A phenylalanine juts from a helix of our target, a ribosomal protein eL8/eL30/eS12/Gadd45 domain-containing protein from Clostridia, and a helical minibinder of 91 residues sits against it.

The target reads: MNKKAYSMISLANKAGKLVSGEDAVRNSIRSGKVKLAIVAEDASDNTKKRFINSAAFYNTAIMTWGLKEELGSCIGKNERSVLGITDDNFSKSLEEKLELEGINKEKPGGDLLE

The starting binder reads: MSAYERLRERIRRAADPERNRRKAQEFMREEFRDVPVTDEQYAFMRRVAGMSEEELERAARRAERLDEFERNFLAAYLRLRAALARLAERQ

Every structure and outcome here is a computed view of the interface, with nothing measured at the bench.

At the start, that phenylalanine, the target's Phe57, is surrounded by Phe27, Met28 and Phe32 from binder helix 2 and by Phe73, Ala76 and Leu80 from helix 5. Nearby, the binder's Glu31 pairs with target arginines, and its Arg79 reaches the target backbone. Each candidate is made from the best design so far, the current lead, and judged against it.

Does N72E+L87Q reduce binding to the target? Both positions lie on binder helix 5, where Asn72 has no lasting partner and Leu87 rests against the target's Lys49 and Ile52.

No, predicted binding increases, and both substitutions pass into the current lead. Gln87 hydrogen-bonds to the target's Asn53, while the binder's Ala75 and Leu78 gain contact with target Leu113 and Leu112, respectively. An amide may suit this partly polar edge, though we cannot separate its effect from that of Glu72, which still has no partner.

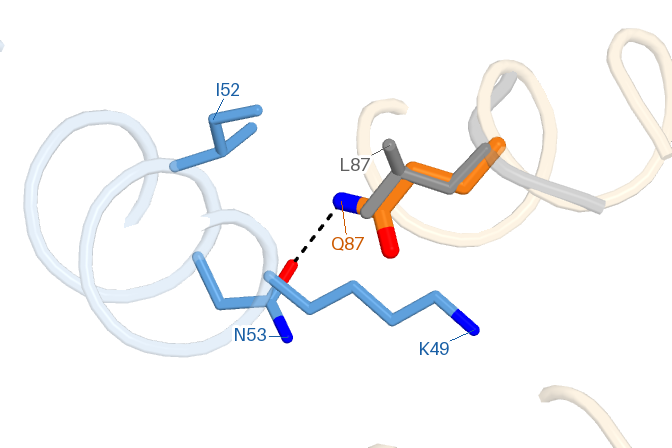
L87Q is shown with the old side chain in gray, the new one in orange, and target Lys49, Ile52 and Asn53 in blue. Each close-up shows one of several predicted models, with close polar atoms joined by dashes; some don't hold up in repeat predictions, and the text doesn't count them.

Would R71E+L84E count as affinity maturation? On helix 5, Arg71 lies against the target's Leu113, and Leu84 just grazes its Asn53.

No, predicted affinity erodes badly, and the binder has no reliable placement. Adding acids to a helix that faces the target's acidic tail may be unfavorable, but there are no new contacts to confirm it.

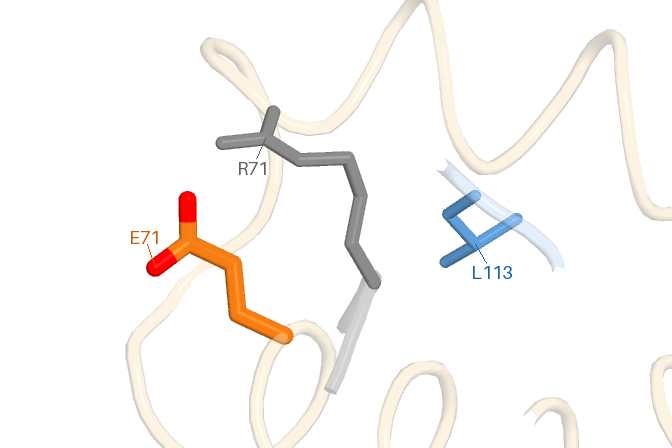
R71E is overlaid on the earlier pose beside target Leu113.

With L80A+Q91R, would the binder hold on more firmly? Its Leu80, on helix 5, presses against target Asn53 and Phe57, while its terminal Gln91 brushes target Lys49.

No, far less firmly in the prediction, which settles on no convincing complex. Alanine probably leaves a hollow beside the aromatic ring, although Arg91 may share the blame.

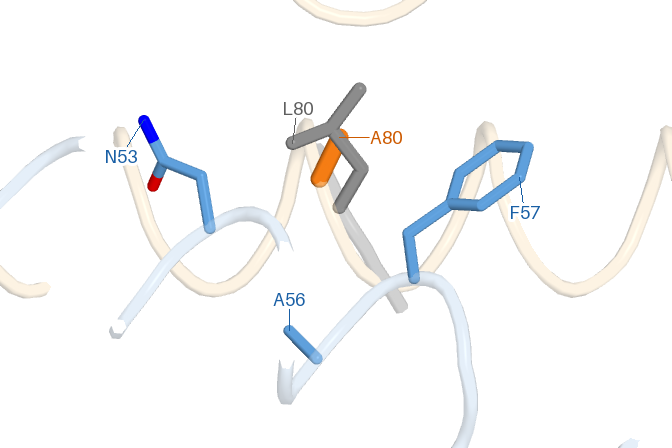
L80A is overlaid on the earlier pose with target Asn53, Ala56 and Phe57.

Should E31K+E72K be avoided? Glu31, on binder helix 2, forms salt bridges with the target's Arg26 and Arg30, and both touches and hydrogen-bonds to its Tyr58. The binder's Glu72 has no regular contact.

Yes, computed binding drops steeply, and no dependable pose emerges. The likely cause is that Lys31 brings positive charge to an already positive patch, though the other charge reversal is not tested alone.

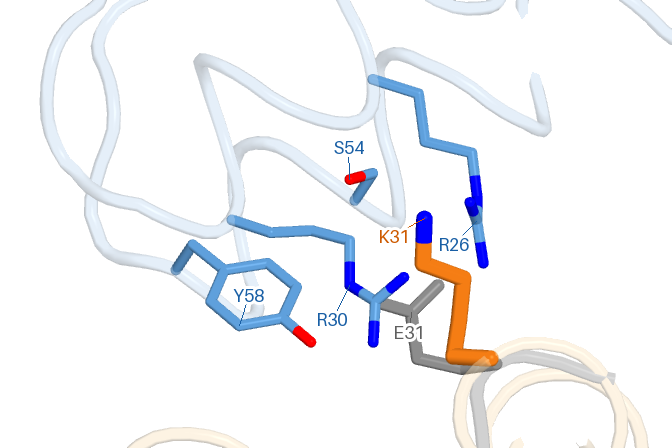
E31K is placed on the earlier pose among target Arg26, Arg30, Ser54 and Tyr58.

Would you say A63F+L80F makes a better or a worse binder? Ala63, on binder helix 4, touches target Leu113, and Leu80 sits against target Asn53 and Phe57.

A much worse one, as modelled. Phe63 loses its hold on the target. Phe80 keeps the leucine's partners, but the binder's Arg79 loses its hydrogen bond to the backbone of target Ala56. Perhaps the bulkier ring disturbs its neighbor's fit.

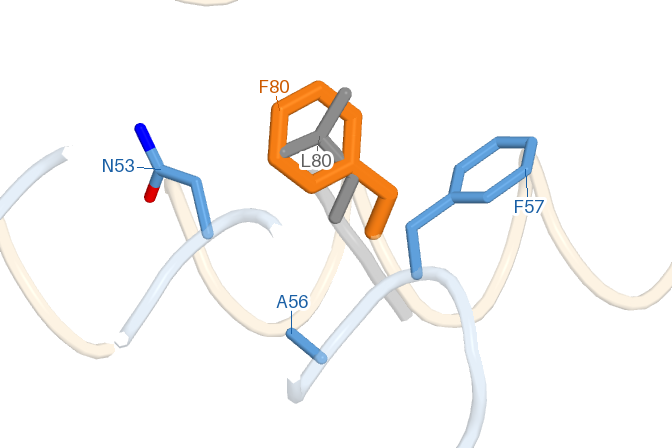
L80F appears beside target Asn53, Ala56 and Phe57.

Does L7R+L80F weaken binding? Here the same change beside target Asn53 and Phe57 comes with one on binder helix 1, where Leu7 contacts target Gly109 and Leu112.

Yes, predicted binding falls sharply. The pose shifts, Arg7 finds no stable partner, and Phe80 also reaches target Ala56. New salt bridges join binder Lys23 to target Asp111 and binder Asp34 to target Arg26 and Arg30. However, the binder's Glu31 lets go of target Arg26, and its Ala75 and Leu78 leave the target's tail. Since both candidates with Phe80 fare badly, suspicion falls on the ring's size.

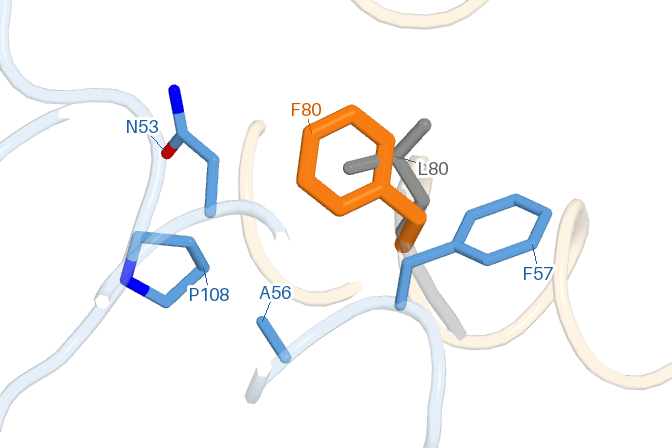
L80F is shown with target Asn53, Ala56, Phe57 and Pro108, the old binder laid onto the new pose.

Is A60M+R79S an affinity-maturing change? Ala60, on binder helix 4, skims target Leu113. Arg79, on helix 5, hydrogen-bonds to the backbone of target Ala56 and Phe57 and lies along Ala56, Asn59 and Pro108.

No, it costs a great deal of predicted affinity. Met60 makes no persistent contact, and Ser79 bonds to the backbone of target Ala56 and Gly109. Hydrogen bonding alone seems insufficient: serine lacks the long arm that arginine lays across this surface.

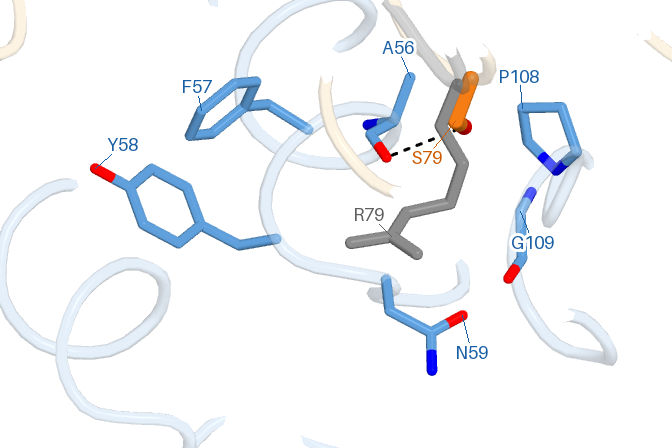
R79S appears with target Ala56, Phe57, Tyr58, Asn59, Pro108 and Gly109.

Would A3Y+Q87T give a firmer grip? Ala3, on binder helix 1, lightly meets target Gly109 and Leu112, and Gln87 has its hydrogen bond to target Asn53.

No, the modelled grip is looser. Tyr3 lies against target Gly109 and Leu113, Thr87 against target Lys49, and the binder's Leu84 closes on Asn53. But the glutamine's hydrogen bond is gone, as are the tail contacts of binder Ala75 and Leu78, and these losses plausibly outweigh the gains.

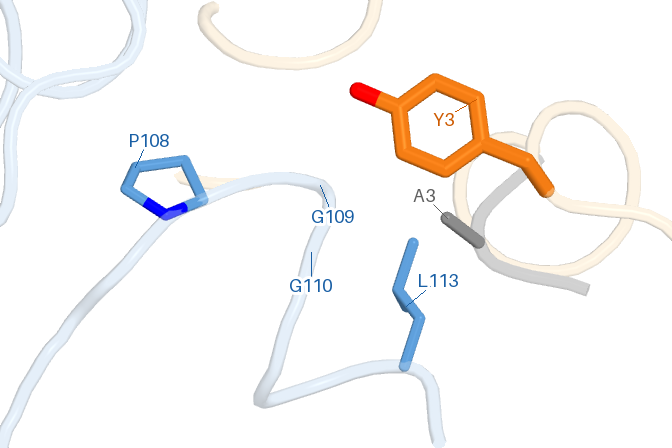
A3Y appears beside target Pro108, Gly109, Gly110 and Leu113.

Should we steer clear of E30Q+F32A? On binder helix 2, Glu30 has no consistent contact, while Phe32 touches target Phe57.

Not necessarily; the prediction is about neutral. Neither new side chain engages the target. The binder's Asp34 gains a salt bridge to target Arg30 as its Glu31 loses the one to Arg26. Phe32 thus looks dispensable, at least in this pairing.

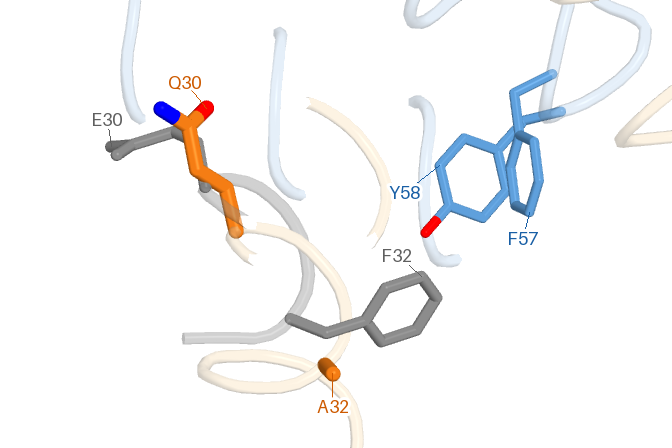
F32A and E30Q are shown with target Phe57 and Tyr58.

Better or worse: what do you make of E30R+A76S? The binder's Glu30 is unengaged, and its Ala76, on helix 5, sits against target Phe57.

Neither; computed binding stays comparable, and the current lead stands. The new arginine has no steady partner, while Ser76 keeps the contact with Phe57 and hydrogen-bonds to its backbone. That bond may only repay the cost of taking a hydroxyl out of water.

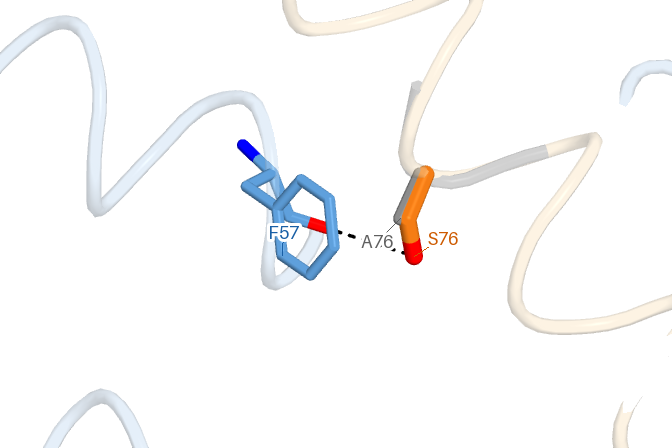
A76S appears beside target Phe57.

Does E72K+R79Y reduce binding? The binder's Glu72 is free of the target, whereas its Arg79 holds the backbone of target Ala56 and Phe57.

Yes, and by a wide predicted margin. Lys72 stays unengaged. Tyr79 touches target Asn59, Pro108 and Leu112 and bonds to the backbone of Gly109 and Gly110. A glycine-rich tail is probably a poorer anchor than the helix end that arginine holds.

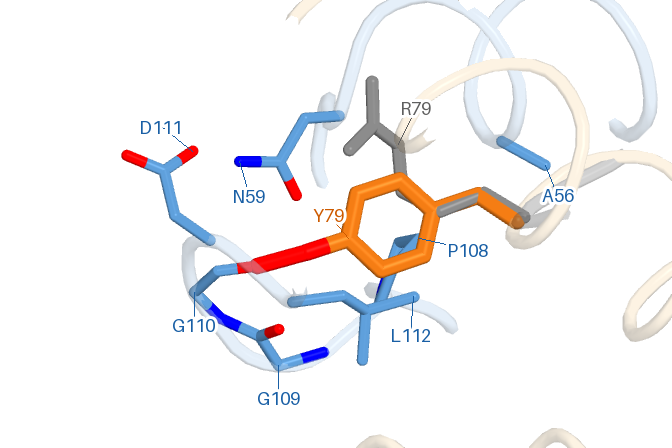
R79Y is shown with target Ala56, Asn59 and the stretch from Pro108 to Leu112.

Would R79H+L84K mature affinity? It replaces that same backbone-binding arginine, along with the binder leucine that grazes target Asn53.

No, expected affinity falls a long way, and the binder's position becomes uncertain. Histidine is shorter and mostly uncharged, so it likely cannot reproduce arginine's bonds; the share due to Lys84 is unknown.

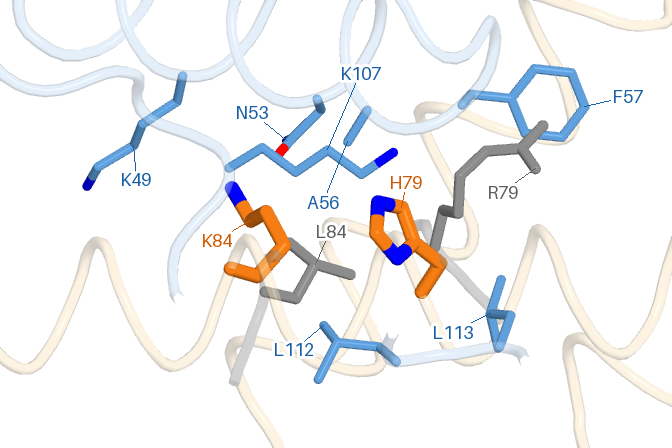
R79H and L84K appear with target residues including Lys49, Asn53, Ala56 and Phe57.

Given A60E+L80T, would the binder cling more tightly? Its Ala60 only skims target Leu113, while its Leu80 nestles against target Asn53 and Phe57.

No, much less tightly by prediction, with no trustworthy pose. Short, polar threonine presumably cannot fill leucine's space, echoing the alanine candidate, though Glu60 could contribute.

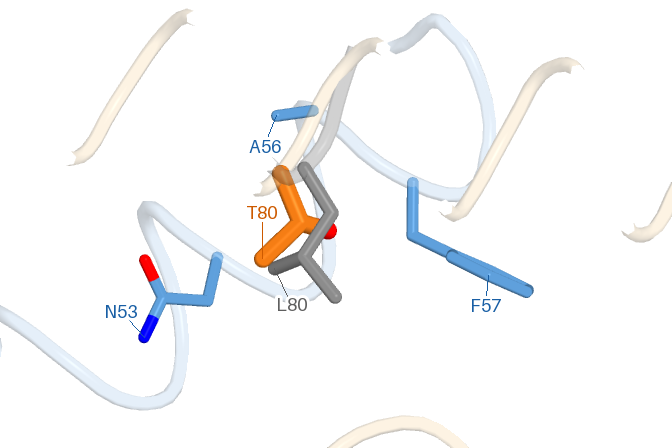
L80T is overlaid on the earlier pose with target Asn53, Ala56 and Phe57.

Is F73H+A76T one to avoid? Phe73 and Ala76, a turn apart on binder helix 5, both touch target Phe57.

Yes, modelled binding drops heavily, and no clear complex forms. Histidine makes the pocket more polar, and branched threonine may crowd a spot that accepts alanine or serine. Either could be responsible.

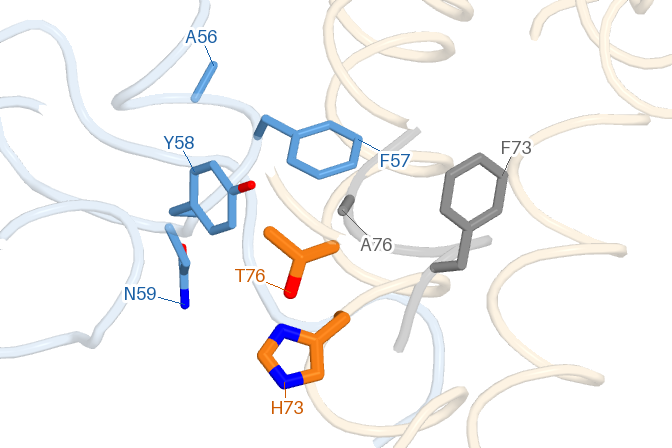
F73H and A76T are placed on the earlier pose beside target Ala56, Phe57, Tyr58 and Asn59.

Can you judge whether R79I+L80Q improves or worsens the binder? Its Arg79 bonds to the backbone of target Ala56 and Phe57, and its Leu80 covers target Asn53 and Phe57.

It is predicted to be far worse, with no secure docking. Isoleucine's side chain cannot donate hydrogen bonds, and glutamine puts a polar group by the ring, so both roles are probably compromised.

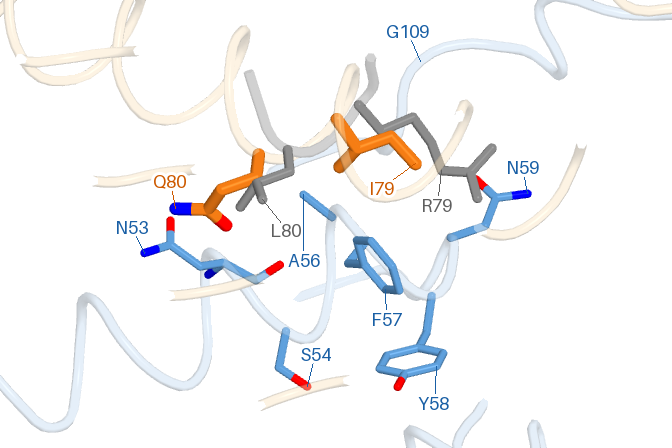
R79I and L80Q are overlaid on the earlier pose near target Asn53, Ala56, Phe57 and Asn59.

Does Y4K+E31R cut into binding? Tyr4, on binder helix 1, leans on target Leu112, and Glu31 engages target Arg26, Arg30 and Tyr58.

Yes, deeply, according to the prediction, which leaves the pose unresolved. Like lysine, arginine at binder position 31 is likely repelled by the target's arginines, and losing Tyr4 may add to the cost.

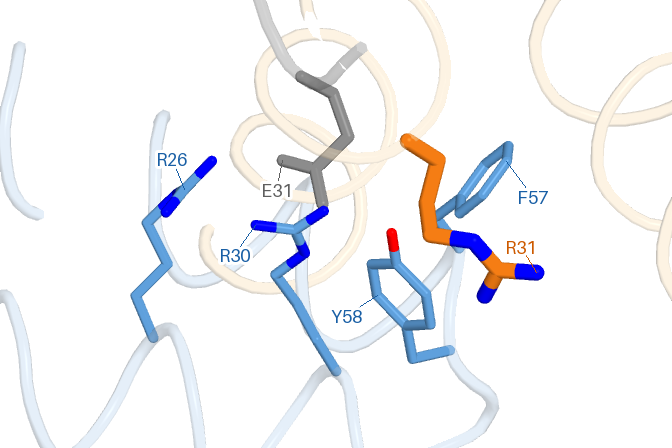
E31R is placed on the earlier pose among target Arg26, Arg30, Phe57 and Tyr58.

Could E31Q+L80F qualify as affinity maturation? It alters both the binder's acid facing target Arg26 and Arg30 and its leucine beside target Phe57.

No, computed affinity erodes severely, and no placement is credible. Glutamine keeps glutamate's shape but cannot form salt bridges. Still, Phe80 appears in other poor candidates, so this is weak evidence about the charge itself.

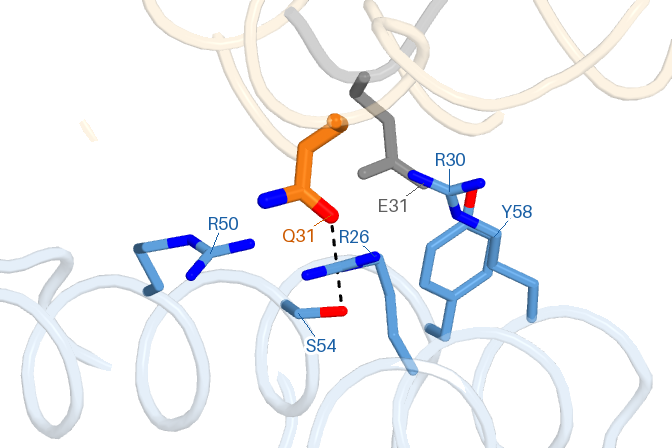
E31Q appears with target Arg26, Arg30, Arg50, Ser54 and Tyr58.

Would the binder hold more firmly with E30I+R79I? Its Glu30 has no fixed partner, and its Arg79 spans target Ala56, Phe57, Asn59 and Pro108.

No, the predicted hold is far weaker, without a well-defined pose. Because binder position 30 tolerates glutamine and arginine, losing Arg79 is the likelier cause.

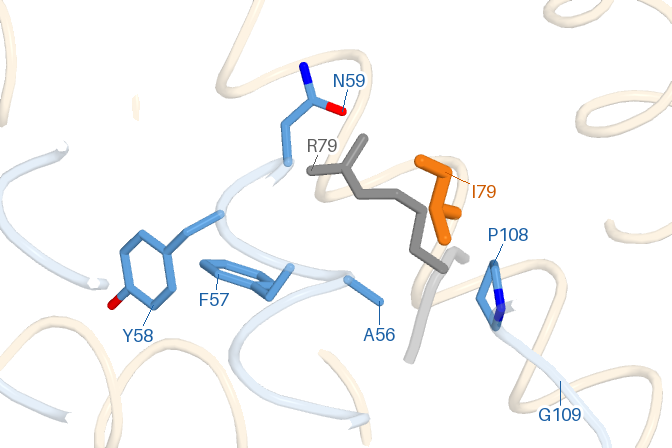
R79I is shown with target Ala56, Phe57, Tyr58, Asn59, Pro108 and Gly109.

Should M28L+L84I be avoided? In the current lead, Met28 on helix 2 no longer keeps steady contact with the target, and Leu84 on helix 5 only grazes target Asn53.

No, it boosts predicted binding and becomes the current lead. Leu28 settles against target Phe57, while Ile84 touches Asn53 as lightly as before. Leucine, less flexible than methionine, may complete the pocket around the ring, although neither substitution is tested alone.

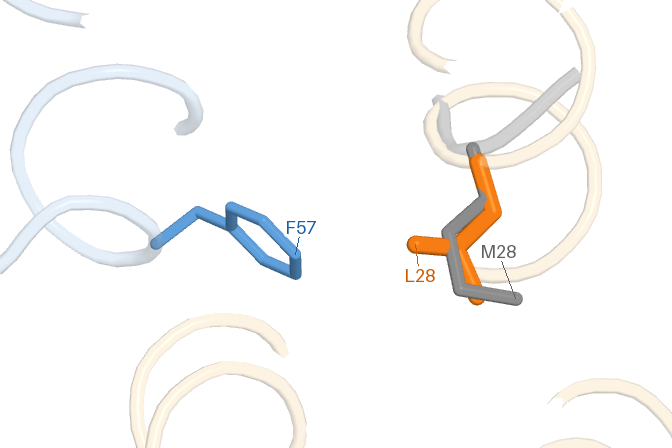
M28L appears beside target Phe57.

The best design overall therefore carries M28L+N72E+L84I+L87Q. It is predicted to bind better than the start, with a confidently modelled interface.

Its sequence reads: MSAYERLRERIRRAADPERNRRKAQEFLREEFRDVPVTDEQYAFMRRVAGMSEEELERAARRAERLDEFEREFLAAYLRLRAAIARQAERQ

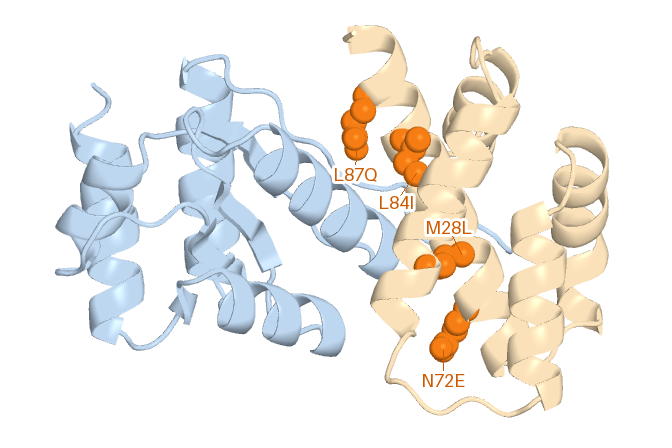
The whole final complex shows the target in pale blue, the binder in pale orange, and side chains that differ from the start as orange spheres.

What, then, does this target want? Bearing in mind that the substitutions come in pairs, the predictions favor a snug hydrophobic pocket around its Phe57, built from the binder's Phe27, Leu28, Phe73 and Leu80, with a small alanine or serine at 76. Around that pocket they favor Glu31 facing the target's Arg26, Arg30 and Tyr58, Arg79 holding the backbone of target Ala56 and Phe57, and Gln87 reaching target Asn53. In the best design, the binder's Arg86 and Arg90 also pair with target Glu106, and its Ala63, Leu74 and Ala75 meet target Leu113.

Binder positions 30 and 32 appear forgiving. The predictions argue against a positive charge at 31, against replacing Arg79, and against smaller, polar or aromatic side chains at 80. More tentatively, they favor keeping 84 hydrophobic and avoiding histidine at 73 together with threonine at 76.